# Fitting a nanobody to a MoaD/ThiS family protein

An arginine stands on a helix of this target, its positive charge close to a patch of valines and leucines. The target is a MoaD/ThiS family protein from a Desulfurococcaceae archaeon, and the binder is a nanobody. All structures and binding effects here are predicted by computation, not measured.

Target sequence: MVRVIYAGALRELAGVAEDVLRLPGGEVGLGELLRRLVVLRPGLALAERVSPMIWVFVNGRQVLPTDSVRVRDGDTVLLMPPLYEGG

Starting nanobody: QVQLQESGGGLVQAGGSLRLSCAASGRTYIVPSMGWYRQAPGKERELVATINSEGYTLYADSVRGRFTIARDNAKNTVYLQMNSLNPEDTAVYYCNALAEDKYTREITDYWGQGTQVTVSS

Backbone model:
């Protein structure tokens, strides 16, 4: 199963703190996963209005939100707006 | 377990219309999302349209304006009205549902067996 955690304002946009998804094929592309999450939690479609970018982490490692990134059973995906820009 | 039963596929001439339907049945669940994907030979499966239980819709750019997705929440049934069909729409169309178990709250991704849509020129 894949655990998706919504942080900061994304938690309020999603309406839940997390989702747990079963992957019948055992894996999915990160881009496809994110697309499905927007349909599942329509408030996430407003994420671009609260932040120009959303950070995505898979098992604690920041990744680009593309289908070349594979998400598998046992993975945790964290979605969050940037907390602070040091630059 | 959730079962998806598709219907409405077939052969149609370019410019014609088809209406697909897909009914979800099964044990205790909530179905927050239903939709249609398609796969042409040699290509990746792609989104066509999805709709959630509140009526929010998402369409692929290639079908916007020609296809309309609708949902009957009481029957857990999704429909795809496909108008102005062209040969590029030829594909196997798969029903998809995201189902939430009321007790565990886990979301499971279910797929139908697919229905062939063939658009002749």
């Amino acid at each position: 199963m894949v655990r998706v955690i919504y942080a900061g304002a994304l938690r309020e946009l999603a309406g839940v703190a997390e989702d747990v998804l079963r992957l019948p094929g055992g894996e999915v592309g990160l881009g496809e996963l994110l697309r499905r999450l927007v349909v599942l939690r329509p408030g996430l479609a407003l994420a671009e209005r609260v932040s120009p970018m959303i950070w995505v982490f898979v098992n604690g490692r920041q990744v680009l939100p593309t289908d070349s990134v594979r998400v598998r059973d046992g993975d945790t995906v964290l979605l969050m707006p940037p907390l602070y820009e040091g630059g | 377990q959730v079962q998806l039963q598709e219907s409405g596929g077939g052969l149609v001439q370019a410019g014609g219309s088809l209406r697909l339907s897909c009914a979800a049945s099964g044990r205790t669940y909530i179905v927050p999302s239903m939709g249609w994907y398609r796969q042409a030979p040699g290509k990746e499966r792609e989104l066509v349209a999805t709709i959630n239980s509140e009526g929010y819709t998402l369409y692929a750019d290639s079908v916007r304006g020609r296809f309309t997705i609708a949902r009957d929440n009481a029957k857990n049934t999704v429909y795809l009205q496909m108008n102005s069909l062209n040969p590029e729409d030829t594909a196997v169309y798969y029903c998809n549902a995201l189902a939430e178990d009321k007790y565990t709250r886990e979301i499971t991704d279910y797929w139908g067996q697919g229905t062939q849509v063939t658009v002749s020129s």

Numbering runs sequentially along each chain. Mutated residues belong to the nanobody, and their contact partners to the target. Each mutant is compared with its parent, the best design so far.

## The three binding loops

The starting design has no reliable pose from which to read contacts. What happens with valine in place of Tyr56 in CDR2 and phenylalanine in place of Arg105 in CDR3? The pair is computed to be unfavorable. The pose stays uncertain, so contacts offer no explanation.

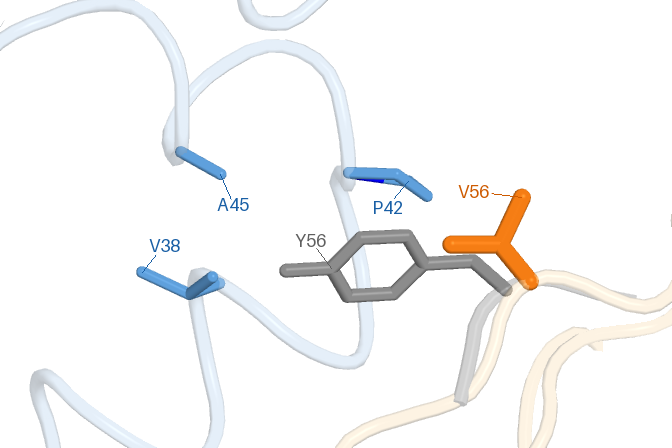
Valine in place of Tyr56 near target Val38, Pro42 and Ala45, with the old side chain gray, the new orange and the target blue. These views use one predicted model apiece and draw its polar contacts as dashes; some don't hold up in repeat predictions, and the text doesn't count them.

From the same start, what about glutamine in place of Ser33 in CDR1 and tyrosine in place of Thr108 in CDR3? The modelled interface improves greatly, and this mutant becomes the parent. Gln33 rests against Val39 and hydrogen-bonds to the Leu40 backbone, while Tyr108 lies against Arg22. The longer side chains may anchor both helix and strand, though their contributions are not separated.

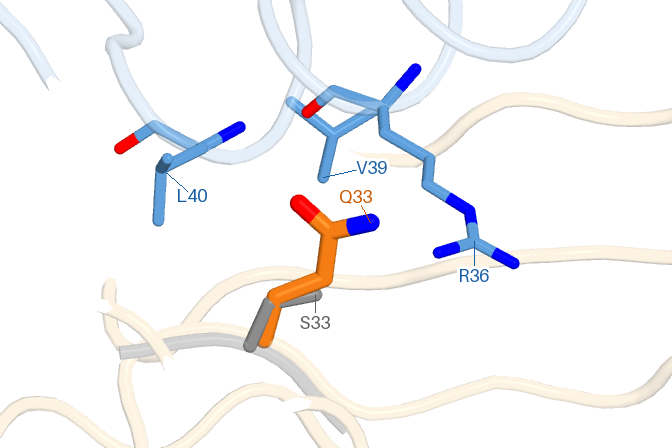
Glutamine in place of Ser33, with target Arg36, Val39 and Leu40.

## CDR3 and the target strand

Arg105 grazes Val20, Glu106 contacts Met1 and Val20, and Asp109 meets Pro24 and forms a salt bridge with Arg36. How do lysine, serine and glycine fare in their respective places? The calculation strongly disfavors them and finds no reliable pose. Losing the salt bridge is one plausible cause.

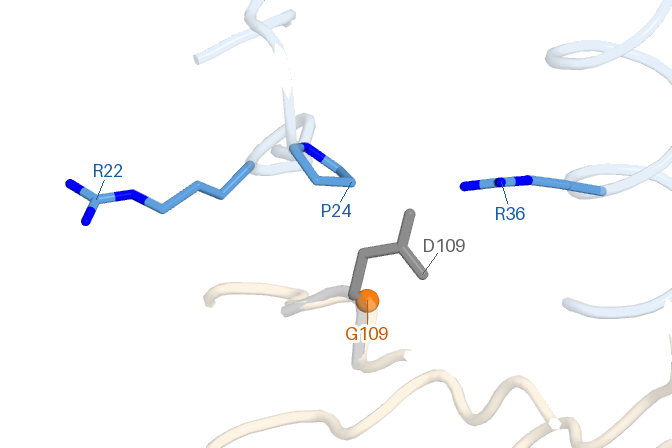
Glycine in place of Asp109, overlaid on the parent's pose with target Arg22, Pro24 and Arg36.

What follows from glycine in place of Asn96, which brushes Arg36, and leucine in place of Ile107, which contacts Leu21 and Leu40 and makes backbone hydrogen bonds with Val20 and Arg22? The mutant is predicted to bind much more weakly, without a settled pose. Glycine may loosen the loop's base, and leucine lacks the beta branching that suits strand pairing.

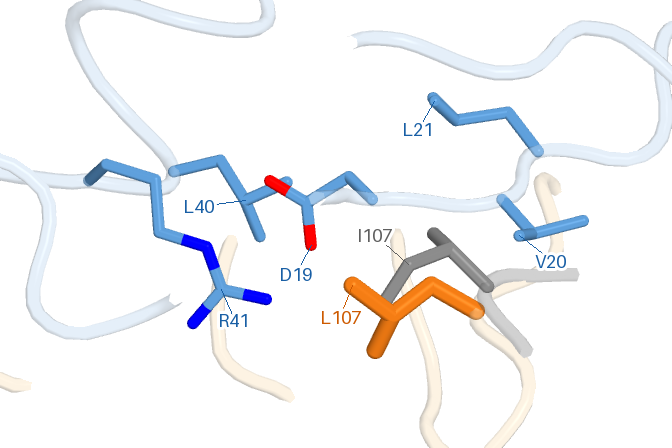
Leucine in place of Ile107, overlaid on the parent's pose near target Val20, Leu21 and Leu40.

## CDR2 and its CDR3 partners

Tyr56 rests on Pro42, and Tyr108 on Arg22. What is the effect of tryptophan in place of Tyr56 and methionine in place of Tyr108? The modelled interface deteriorates sharply and the pose becomes uncertain. The larger ring may fit poorly, or flexible methionine may support Arg22 less well.

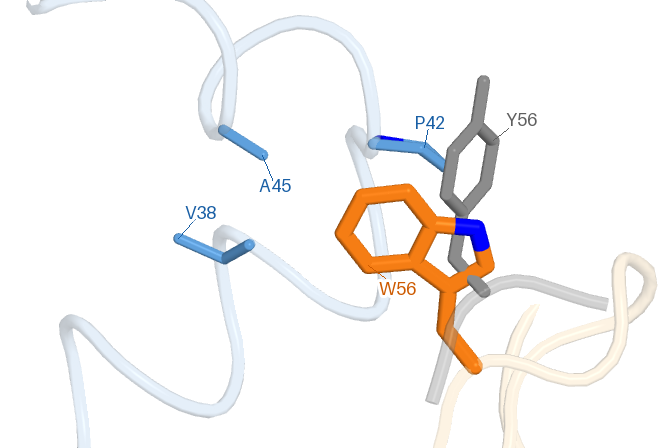
Tryptophan in place of Tyr56, with target Val38, Pro42 and Ala45.

And leucine in place of Tyr56, with tyrosine in place of Leu98, a CDR3 residue just reaching Arg36? These are expected to reduce affinity greatly, leaving no dependable pose. Proline often stacks against aromatic rings, which leucine cannot supply, but Tyr98 could also crowd the interface.

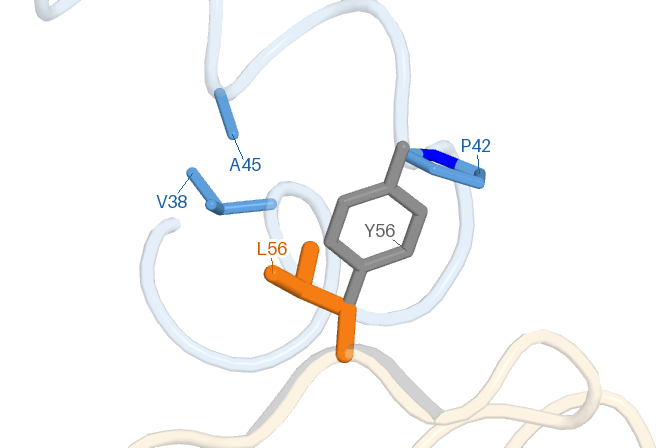
Leucine in place of Tyr56, overlaid on the parent's pose near target Pro42.

Asn52 in CDR2 touches Val39 and hydrogen-bonds to its backbone. What comes of phenylalanine in place of Asn52 and valine in place of strand-pairing Ile107? The combination is computed to be highly unfavorable, with no clear pose. Phenylalanine cannot make that bond, and valine offers Leu21 and Leu40 less surface.

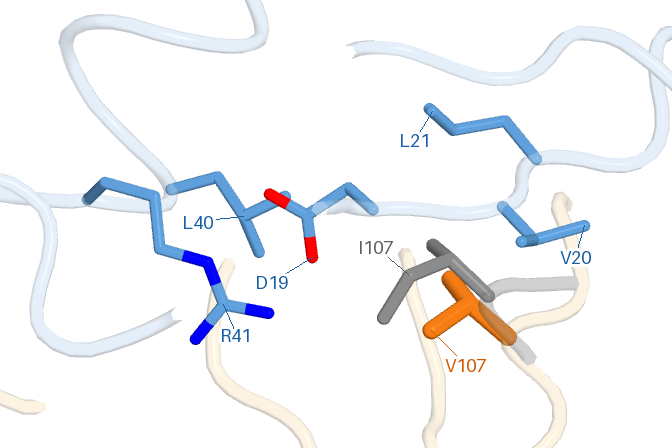
Valine in place of Ile107, overlaid on the parent's pose near target Leu21 and Leu40.

Glu54 in CDR2 has no lasting contact, whereas Glu106 and Ile107 line the target strand. How do valine, methionine and aspartate fare in their respective places? Predicted binding is far weaker, and the pose is unresolved. Putting a charge between two target leucines is a likely cost.

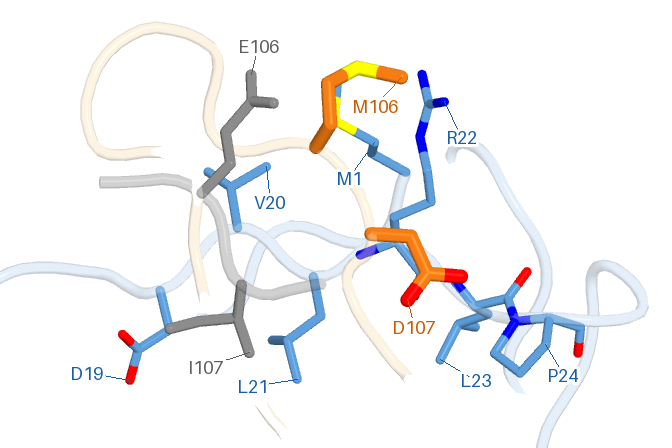
Methionine in place of Glu106 and aspartate in place of Ile107, overlaid on the parent's pose along target Asp19 to Pro24.

## Around the helix

Gln33 holds Val39 and the Leu40 backbone, Tyr56 touches Pro42, and Ile107 meets the two leucines. What if glutamate, leucine and tryptophan respectively take their places? The calculation strongly disfavors the trio and settles on no pose. Three contact points change together, so no single cause emerges.

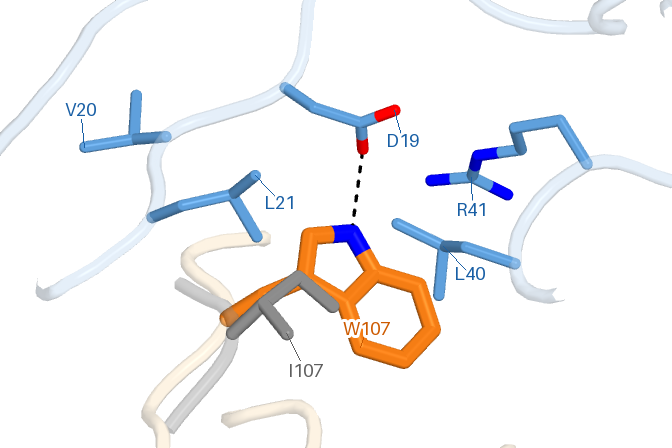
Tryptophan in place of Ile107, with target Leu21, Leu40 and Arg41.

Leu98 and Arg105 only skim Arg36 and Val20, respectively. What does valine in place of Leu98 do alongside lysine in place of Arg105? The modelled interface deteriorates badly, with no trustworthy pose. Such faint contacts do not explain the loss.

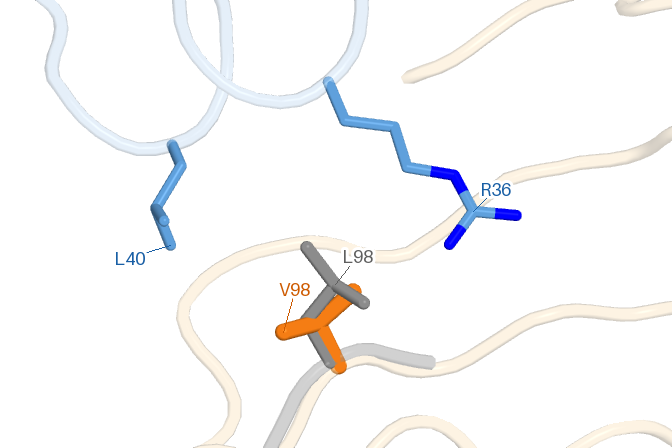
Valine in place of Leu98, overlaid on the parent's pose with target Arg36 and Leu40.

What about glutamate in place of Gln33, the Leu40 backbone's partner, and aspartate in place of Glu100, a CDR3 residue without steady contacts? The mutant is predicted to bind far more weakly, and its pose is uncertain. Glutamate keeps glutamine's shape but cannot donate a hydrogen bond to a backbone carbonyl, which may be the problem.

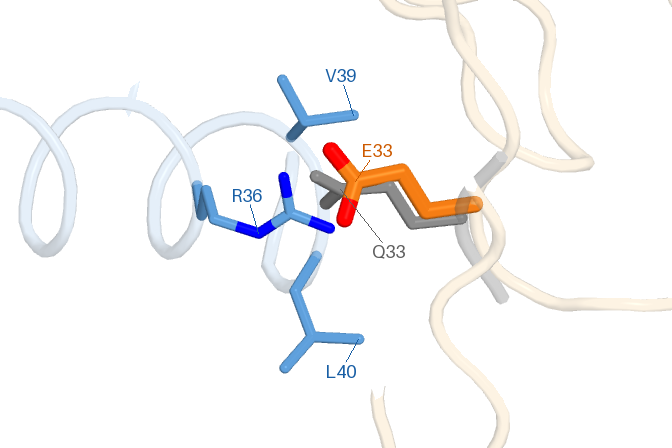
Glutamate in place of Gln33, with target Arg36, Val39 and Leu40.

## Along CDR3

How does phenylalanine fare in place of both Leu98, at the edge of Arg36, and Tyr108, against Arg22? The pair is computed to be very unfavorable. Yet Phe98 contacts Arg36 and Leu40, and Phe108 still meets Arg22, so the contacts leave this unexplained.

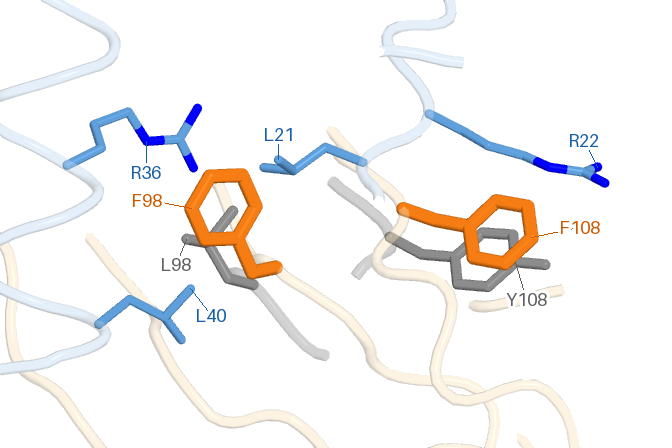
Phenylalanine in place of Leu98 and Tyr108, with target Arg22, Arg36 and Leu40.

What happens with glutamine in place of Glu106, beside Met1 and Val20, and leucine in place of Ile107, against Leu21 and Leu40? They are expected to reduce affinity. Gln106 keeps only Val20, and Leu107 preserves the backbone pairing but trades Leu40 for Asp19. Nanobody Gln33 and framework Tyr37 lose their hydrogen bonds to the helix, suggesting a shifted fit.

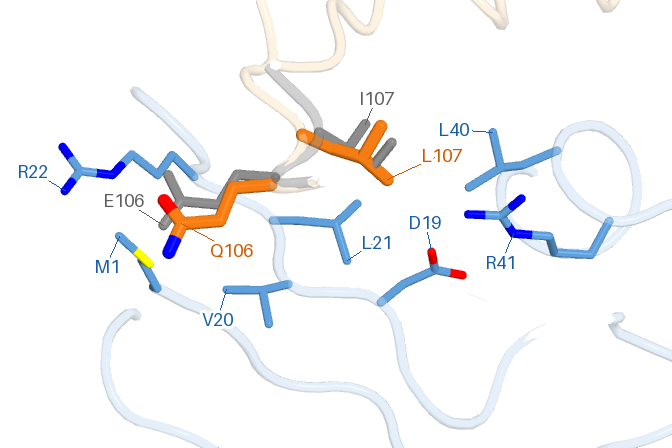
Glutamine in place of Glu106 and leucine in place of Ile107, with target Asp19, Val20, Leu21 and Leu40.

What about isoleucine in place of that same Glu106, with threonine in place of Tyr108 against Arg22? The calculation favors this mutant, which becomes the parent. Ile106 contacts Met1, Val20 and Arg22, and Thr108 touches and hydrogen-bonds to Arg22, although Ile107 loses Leu21. Both new residues are beta-branched, which may steady the strand. Restoring the original threonine also shows that the predicted pose does not require Tyr108.

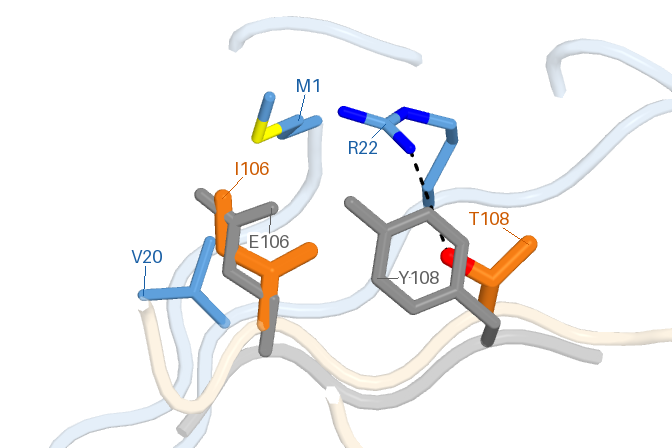
Isoleucine in place of Glu106 and threonine in place of Tyr108, with target Met1, Val20 and Arg22.

## Helix and strand together

In CDR2, Thr50 touches Val39 and Thr57 has no steady partner. Asp109 pairs with the Arg22 backbone, contacts Leu23 and Pro24, and forms the Arg36 salt bridge. What do proline, methionine and glutamate do in their respective places? They are expected to enhance affinity, and all three are carried forward. Pro50 and Glu109 keep the old contacts, and Met57 grazes Val39. Nanobody Gln33 moves its backbone bond from Leu40 to Arg36, while framework Tyr37 and Leu47 gain contact with Arg36 and Glu32, respectively. The helix may sit more snugly, but no one mutation can be credited.

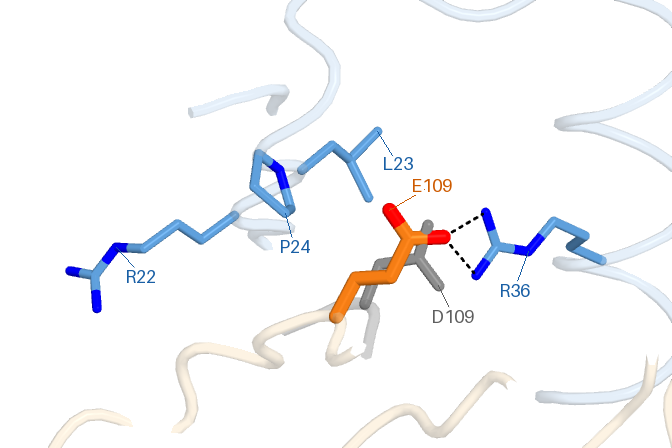
Glutamate in place of Asp109, with target Arg22, Leu23, Pro24 and Arg36.

What is the effect of valine in place of Asn52, bonded to the Val39 backbone, and tyrosine in place of Ile106, against Met1, Val20 and Arg22? Predicted binding is much weaker, with no reliable pose. Valine, like phenylalanine earlier, cannot make asparagine's hydrogen bond, though tyrosine's bulk may also matter.

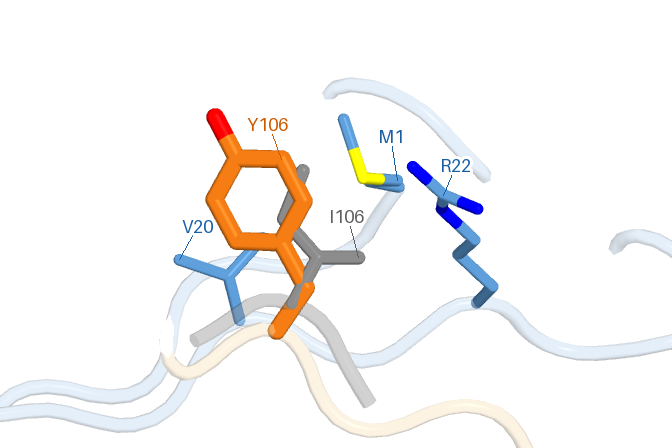
Tyrosine in place of Ile106, with target Met1, Val20 and Arg22.

Pro50 touches Val39, Leu98 skims Arg36, and Ile107 meets Leu21 and Leu40. How do aspartate, methionine and tyrosine fare in their respective places? The modelled interface deteriorates greatly. Asp50 stays on Val39, Met98 brushes Leu21, and Tyr107 keeps its predecessor's contacts while adding a hydrogen bond to Arg41. The recent helix contacts of Gln33, Tyr37 and Leu47 vanish, perhaps because a charge against Val39 disturbs the fit.

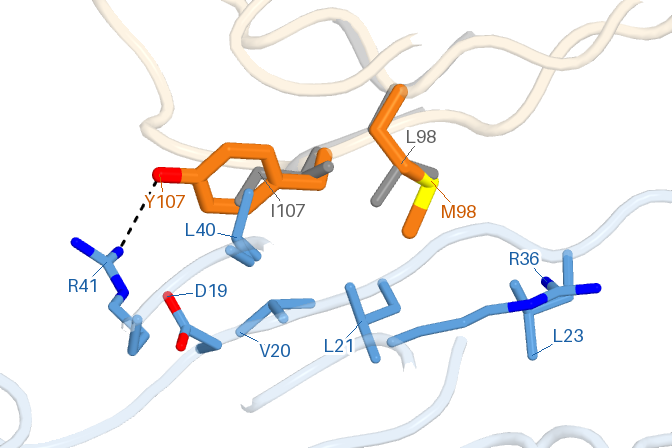
Methionine in place of Leu98 and tyrosine in place of Ile107, with target Leu21, Arg36, Leu40 and Arg41.

What follows from arginine in place of Pro50, on Val39, and serine in place of Tyr56, which now spans Val38, Val39 and Pro42? The calculation strongly disfavors them. Arg50 presses against Val39 and the like-charged Arg36, Ser56 keeps only Pro42, and framework Tyr37 and Leu47 lose packing against the helix. Repulsion and reduced nonpolar coverage probably both contribute.

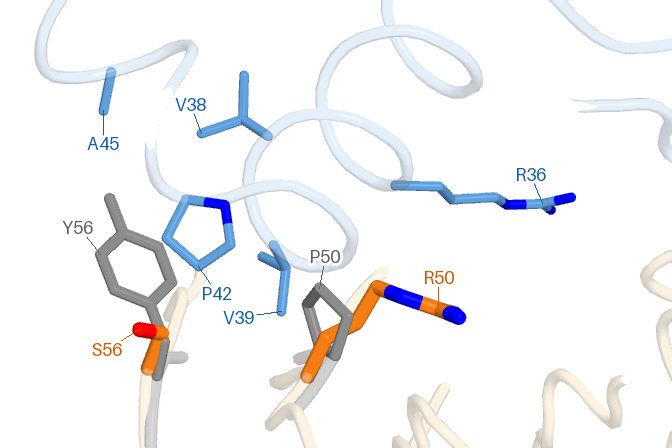
Arginine in place of Pro50 and serine in place of Tyr56, with target Arg36, Val38, Val39 and Pro42.

## What the target wants

The best design differs from the start at Gln33, Pro50, Met57, Ile106 and Glu109. It has a confidently modelled interface and is predicted to bind far more tightly.

Final nanobody: QVQLQESGGGLVQAGGSLRLSCAASGRTYIVPQMGWYRQAPGKERELVAPINSEGYMLYADSVRGRFTIARDNAKNTVYLQMNSLNPEDTAVYYCNALAEDKYTRIITEYWGQGTQVTVSS

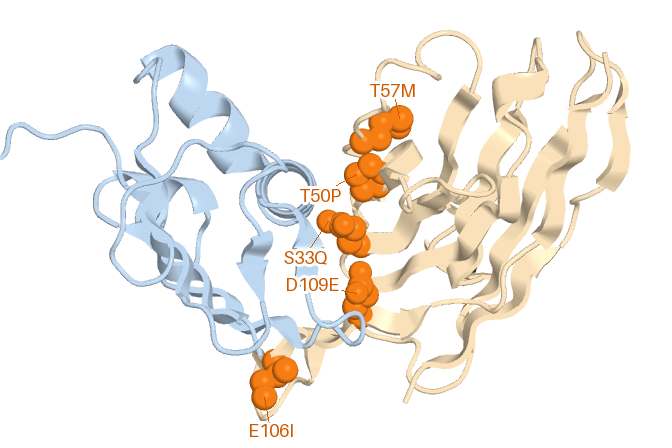
The final complex, with the target pale blue, the nanobody pale orange and side chains that differ from the start as orange spheres.

Along the target strand, the predictions favor beta-branched nanobody residues at 106 to 108, with Ile107 pairing backbones and touching Leu21 and Leu40. Target Arg36 is best served by an acid at 109 and hydrogen bonds from nanobody Tyr37 and Asn96. The helix backbone suits the amides of nanobody Gln33 and Asn52, while the Val39 patch suits uncharged cover from Pro50, Leu58 and aromatic Tyr56.

Because mutations always came in groups, the warnings are inferences. The predictions argue against either charge at 50, removing the amides at 33 or 52 or the acid at 109, and replacing Tyr56, Leu98 or Ile107, even with a close chemical relative.